Student: The target is a bacterial RNA-binding protein: MTTLAFALDGEYIELKSLLKLTDLVSSGGEAKVVIDDGQVTVDGQVETRKACKIRLGQVVEFAGTRILIEAP

The starting minibinder is: MSKNEMLRFRREIVRPFVREVRRRGLSLKQARREHRRYVRRALARNPERARQVDHRRFLRITWNYFKVLFGADGEEEEDEEDQ

Here is the predicted structure of the unmutated complex.
């Protein structure tokens, strides 16, 4: 299990964007596929909406990586 | 360079560029034309870190990060195709 700290500069980041910016997927198309497939959890719940808004304090998990959404 | 260090480095480059684009009132197209030069200058100022990144991939991901930060304040186009 790898833990990353993502510094959120705005109110939110979309889930697909988060996966791309952390290099967990190589393209937006890949992000859509893994999210639609139910491979991503947000705060422990499977999330299938690629445009789901992720905010401060949330935890996203995918492919053995936990992303902590932190203040800049 | 660790993954967390890489994320910080990208942020260190992108945040000032977002501020510059907003200060100058640049459109997304104008910012895209300037982004490459801005990032390359930042890499030149950080040669040790620059040797640890794939520059083409770094340009792509910093541009995506810029779009996320810039679009969160207004208009944004969805990225349909990365590489």
């Amino acid at each position: 299990m790898t833990t990353l700290a993502f510094a959120l500069d705005g109110e939110y980041i979309e889930l697909k964007s988060l996966l791309k910016l952390t290099d967990l997927v190589s393209s937006g198309g890949e992000a859509k596929v893994v999210i639609d497939d139910g491979q991503v959890t947000v705060d422990g719940q499977v999330e299938t909406r690629k445009a789901c808004k992720i905010r401060l304090g949330q935890v996203v998990e995918f492919a053995g990586t936990r992303i902590l959404i932190e203040a800049p | 360079m660790s993954k967390n260090e890489m994320l910080r480095f990208r942020r260190e480059i992108v945040r000032p560029f977002v501020r510059e684009v907003r200060r100058r009132g640049l459109s997304l197209k104008q910012a895209r034309r300037e982004h490459r030069r801005y990032v390359r200058r930042a890499l030149a100022r950080n040669p040790e870190r620059a040797r640890q990144v794939d520059h083409r991939r770094f340009l792509r991901i910093t541009w995506n990060y810029f779009k996320v930060l810039f679009g969160a304040d207004g208009e944004e186009e969805e990225d349909e195709e990365d590489q």

Tutor: Every structure and every effect on binding here comes from computation, not experiment.

Student: What does the first step, L7→F/R57→A in the binder, do?

Tutor: It is expected to reduce affinity. Binder L7, in helix 1, rests against target L4, while R57, in helix 4, forms a salt bridge with target D23. The variant has no reliable placement, so the bulkier ring, the missing charge or both could be responsible.

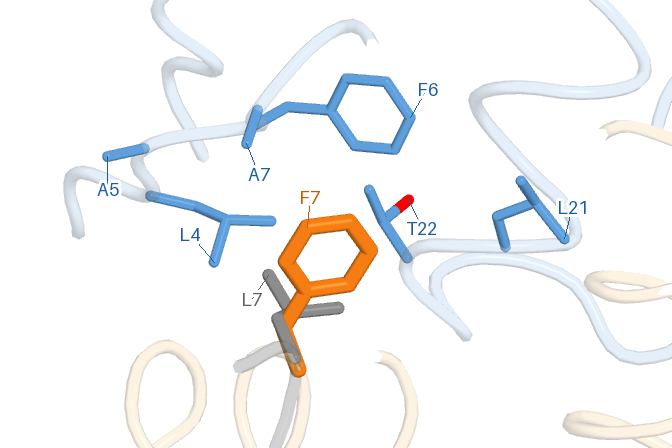
L7→F near target L4, F6 and L21, with the old side chain gray, the new one orange and target residues blue. Dashes in these pictures mark polar contacts in a single prediction; the text follows the consensus of the predictions, so the two can differ.

Student: What about N64→I/Y65→V?

Tutor: That design is less likely to bind, by the model. Binder N64 only grazes target L21, but Y65 packs against it and hydrogen-bonds to target D9. Valine lacks tyrosine's reach, a plausible cause, though the new complex is too uncertain to interpret.

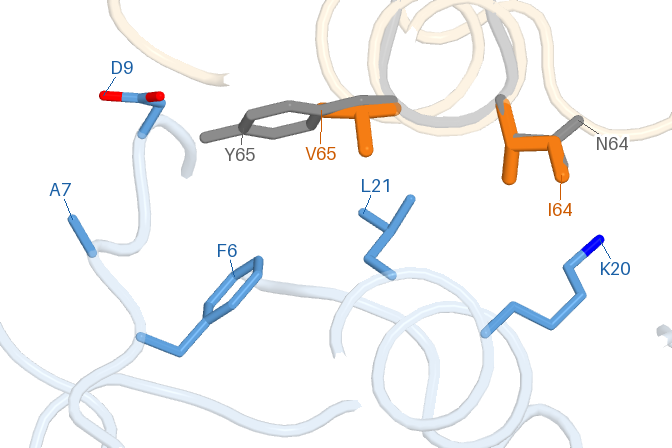
N64→I/Y65→V overlaid on the earlier pose, near target F6, D9 and L21.

Student: And R11→K/D82→T?

Tutor: Binding is predicted to diminish. Binder R11 pairs with target D9 and lies against target A7 and P72; D82, in the binder's tail, has no lasting contact. Lysine keeps the charge, so arginine's length and flat guanidinium group may matter, but there is no dependable pose, and neither mutation is isolated.

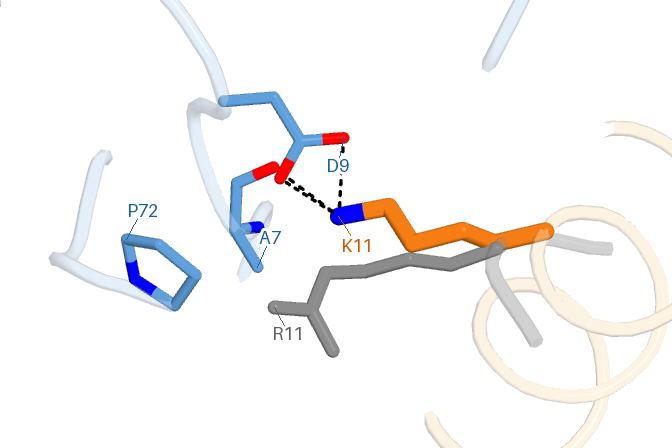
R11→K beside target A7, D9 and P72.

Student: How does I61→F fare?

Tutor: Expected affinity is about unchanged, so the starting design remains the baseline. This helix 4 isoleucine skims target L21 and D23. Phenylalanine leans on that aspartate, whose charged side chain probably offers a nonpolar ring little.

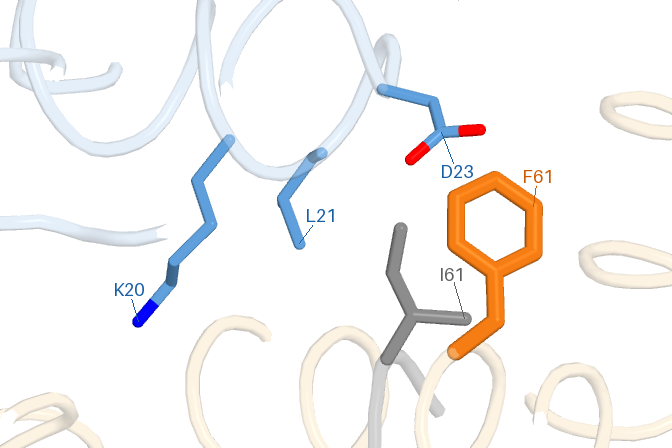
I61→F beside target K20, L21 and D23.

Student: What happens with I61→V/N64→D?

Tutor: The pair is predicted to boost binding greatly, and becomes the baseline. Binder V61 now packs against target L21, a hydrophobic match that isoleucine only approaches. D64 grazes the same leucine, as asparagine does. That suggests valine fits better, but the credit cannot be divided.

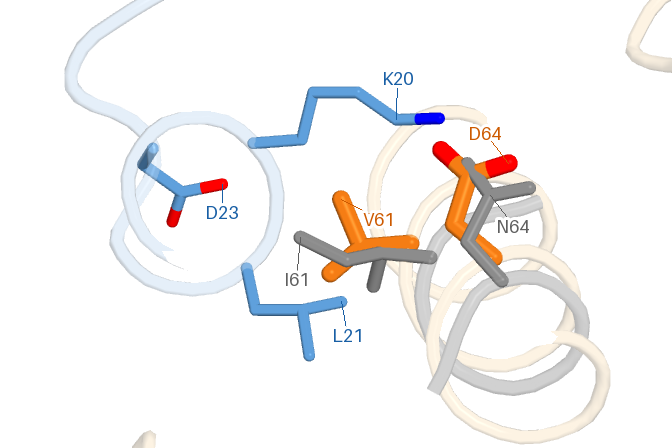
I61→V/N64→D near target K20, L21 and D23.

Student: And V68→N/D73→T?

Tutor: By the model, this variant is far less likely to bind. Binder V68 covers target I13 and L21; asparagine keeps only the leucine contact, and the pose shifts. T73 removes a negative charge near target E14, but any relief may be outweighed by placing a polar amide on a hydrophobic patch.

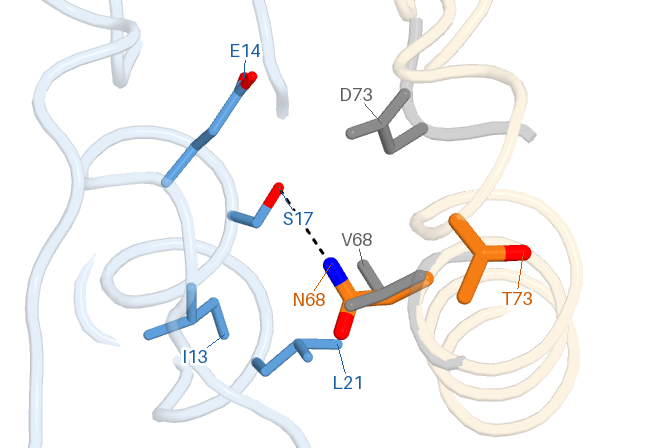
V68→N/D73→T with target I13, E14, S17 and L21.

Student: What does Y65→F do?

Tutor: It is expected to reduce affinity. Both rings sit against target L21, and in this baseline the tyrosine has no hydrogen bond to target D9, so local contacts don't explain the result. Among other rearrangements, binder R10 loses its hydrogen bond to the target L21 backbone, V68 leaves target I13, and K67 approaches the like charge of target K20.

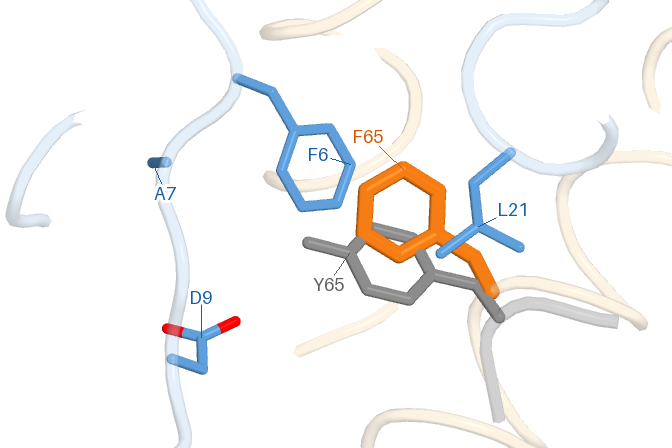
Y65→F among target F6, A7, D9 and L21.

Student: How about P16→A/D64→A?

Tutor: This step is expected to enhance affinity, and both mutations carry forward. The contacts don't show why: binder position 16 stays off the target, position 64 still brushes target L21, and binder R57 and V68 actually lose interactions. Alanine favors helices more than proline or aspartate does, so helices 1 and 4 may be steadier.

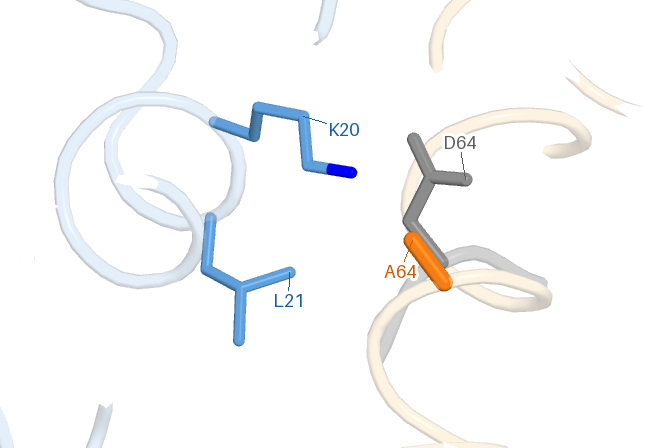
D64→A beside target K20 and L21.

Student: What comes of R57→S/Y65→L?

Tutor: Predicted binding diminishes sharply. Here binder R57 only skirts target D23, V25 and S26, whereas Y65 nestles against target F6 and L21. Leucine may fill that space less well than a ring, but the variant cannot be placed reliably, and serine may contribute too.

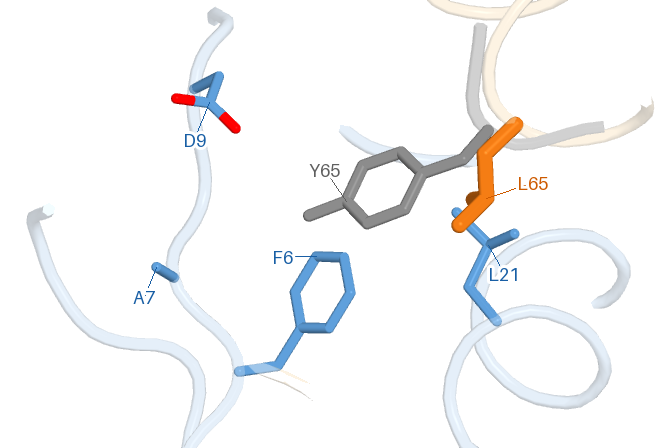
Y65→L overlaid on the earlier pose, with target F6, A7, D9 and L21.

Student: And E77→D?

Tutor: The design is about as likely to bind as before, by the model, and the baseline stays. Neither acidic side chain makes lasting target contact from this tail position.

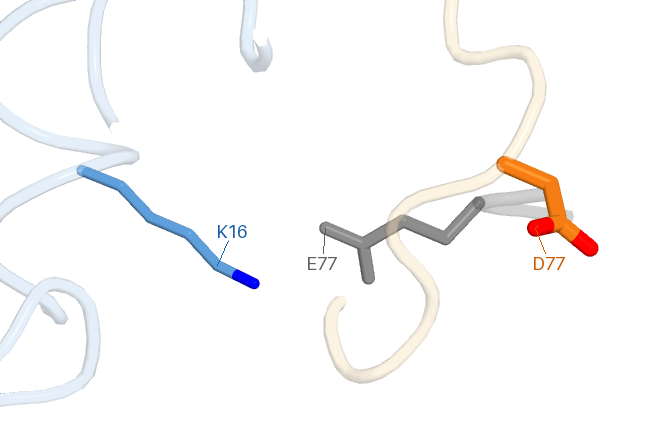
E77→D with target K16.

Student: What about N4→T?

Tutor: It is predicted to diminish binding greatly. Binder N4 hydrogen-bonds to the backbone of target T3 and A5 and packs against target L4. Its amide can both donate and accept hydrogen bonds, which suits an exposed strand edge. The shorter, branched threonine loses those bonds and hardly reaches the strand.

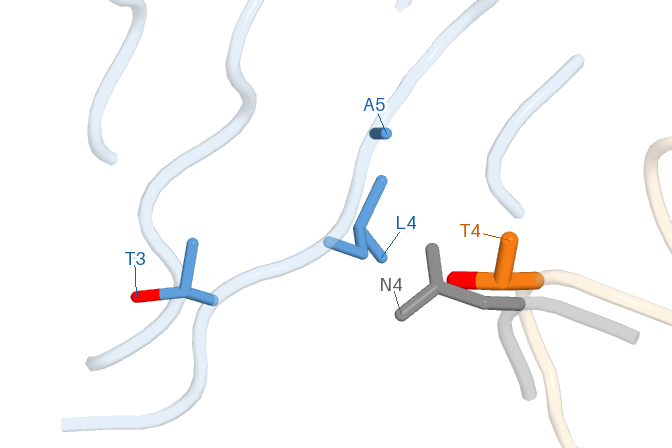
N4→T beside target T3, L4 and A5.

Student: How does K3→R/V61→A turn out?

Tutor: Expected affinity is much reduced. Binder position 3 rests on target L4 either way, but A61 largely loses valine's packing on target L21, and binder L7 comes off target L4. Alanine may be too small at 61, although the arginine could share the blame.

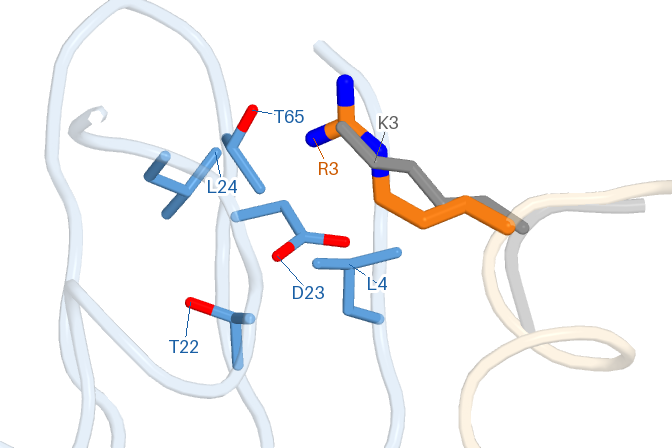
K3→R near target L4, T22 and D23.

Student: What does V14→A do?

Tutor: It makes the design more likely to bind, by the model, and joins the baseline. Neither side chain at this helix 1 position holds on to the target. Elsewhere, binder R57 and R60 gain salt bridges to target D23, while R10 loses its hydrogen bond to the target L21 backbone. Perhaps the smaller residue lets the helices settle differently.

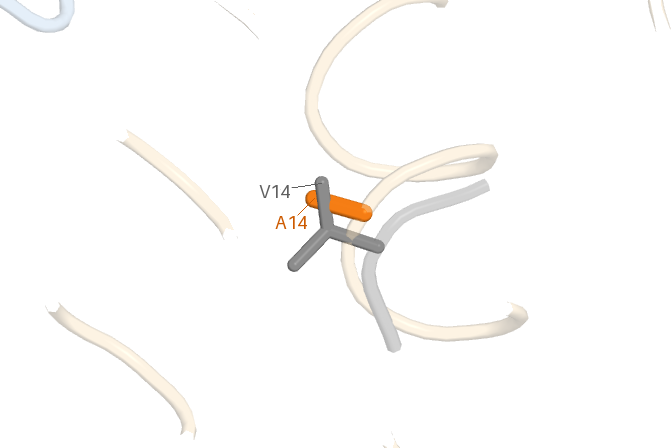
V14→A, with no target residue close enough to draw.

Student: And R11→H?

Tutor: That is expected to reduce affinity. Histidine replaces the salt bridge to target D9 with a hydrogen bond and gives up packing on target A7. Binder R15 also loses its bridge to that aspartate. A shorter, mostly neutral side chain seems a poorer partner for this acidic site.

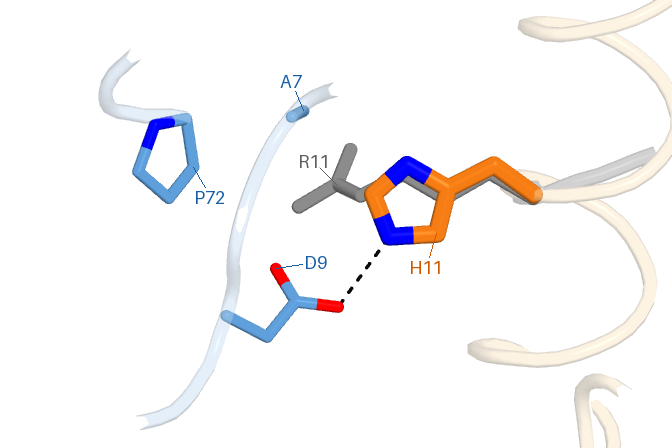
R11→H beside target A7, D9 and P72.

Student: What happens with N4→T/R10→T?

Tutor: Binding is predicted to diminish steeply. Binder T4 keeps a backbone hydrogen bond to target A5 but loses target T3 and L4, and T10 gives up arginine's packing on target D23. Since N4→T alone is costly on an earlier baseline, it probably contributes here.

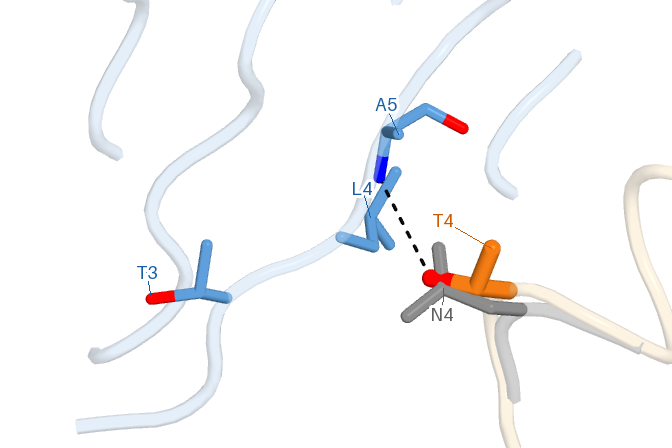
N4→T with target T3, L4 and A5.

Student: How about R57→E/D73→E?

Tutor: The model makes this variant far less likely to bind. Binder E57 puts a negative charge beside target D23 in place of a salt bridge, and binder R60 loses its bridge there too. E73 preserves the hydrogen bond to target S17, so the charge reversal is the likelier cause.

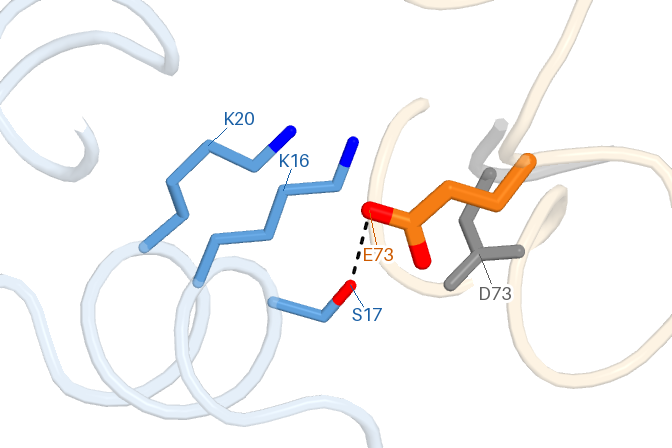
D73→E near target K16, S17 and K20.

Student: And R11→Q/E76→L?

Tutor: Together they are expected to reduce affinity greatly. Binder Q11 hydrogen-bonds to the target A7 backbone but cannot form a salt bridge with target D9, and L76 drops the tail's bridge to target K16. Either lost charge pair could matter; a regained hydrogen bond from binder Y65 to target D9 apparently fails to compensate.

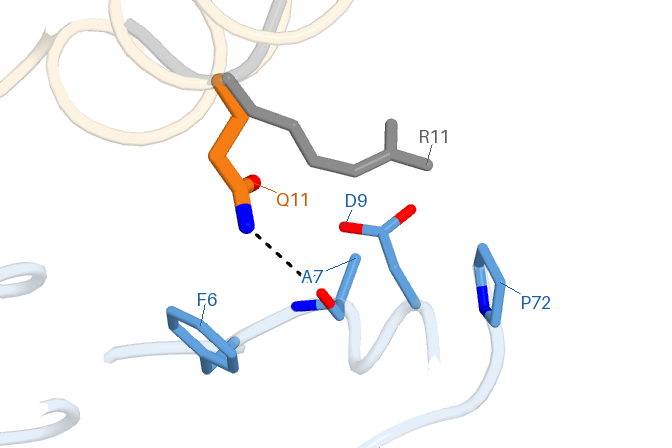
R11→Q among target F6, A7, D9 and P72.

Student: What does N4→W do?

Tutor: It is predicted to diminish binding severely. No trustworthy pose emerges, but a bulky indole presumably cannot reproduce asparagine's hydrogen bonds to the backbone of target T3 and A5.

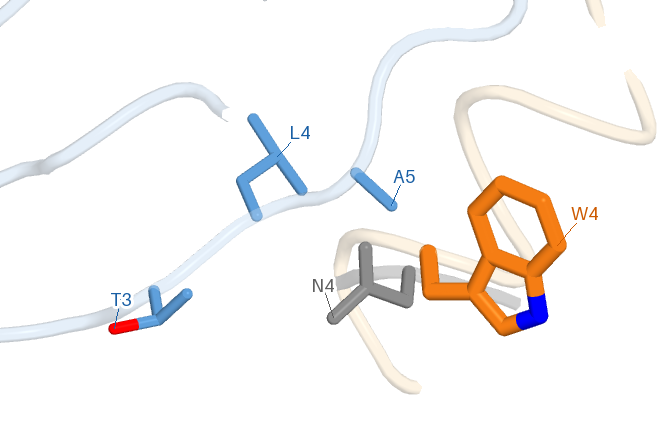
N4→W beside target T3, L4 and A5.

Student: What about R10→H/R60→K?

Tutor: Expected affinity holds roughly level, and the baseline stays. Binder H10 leaves target D23 and grazes target L21. K60 loses the bridge to target D23 but keeps the hydrogen bond to the target S26 backbone. New contacts, from binder R57 to target S26 and binder D79 to target K20, may offset those losses.

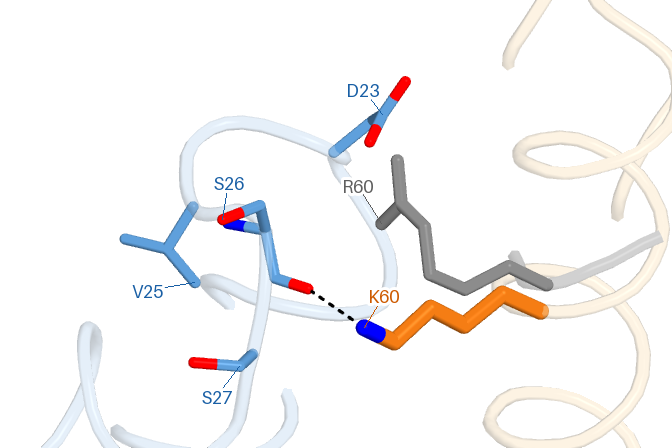
R60→K near target D23, V25 and S26.

Student: Which design comes out best overall?

Tutor: The one carrying V14→A/P16→A/I61→V/N64→A, which is expected to enhance affinity greatly over the start and has a confidently modelled interface: MSKNEMLRFRREIARAFVREVRRRGLSLKQARREHRRYVRRALARNPERARQVDHRRFLRVTWAYFKVLFGADGEEEEDEEDQ

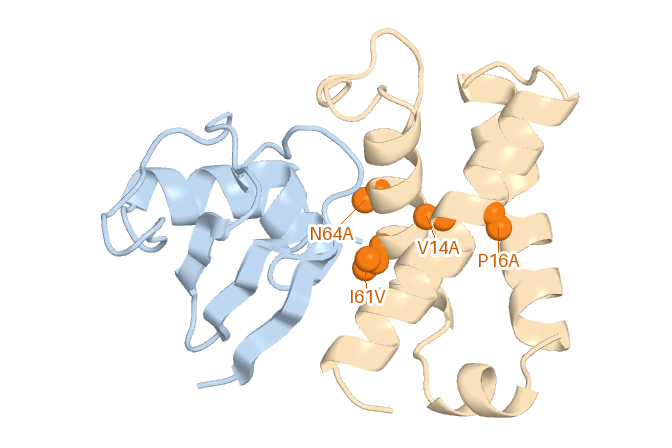
The final complex, with the target pale blue, the binder pale orange and side chains that differ from the start as orange spheres.

Student: So what does this target want from a binder?

Tutor: On binder helix 1, the predictions favor asparagine at 4 to pair with the target's strand backbone, and arginine at 11, alongside R15, for target D9. On helix 4, they favor nonpolar packing around target L21: tyrosine at 65 and, judging from paired mutations, valines at 61 and 68. Positive charge facing target D23 also seems preferred, especially at binder position 57, while 10 and 60 tolerate some change.

Alanine is favored away from the contacts at binder position 14, and jointly at 16 and 64. The predictions argue against threonine or tryptophan at 4, replacing R11 or Y65 even with similar residues, and probably against an acid at 57, alanine at 61 or a polar amide at 68.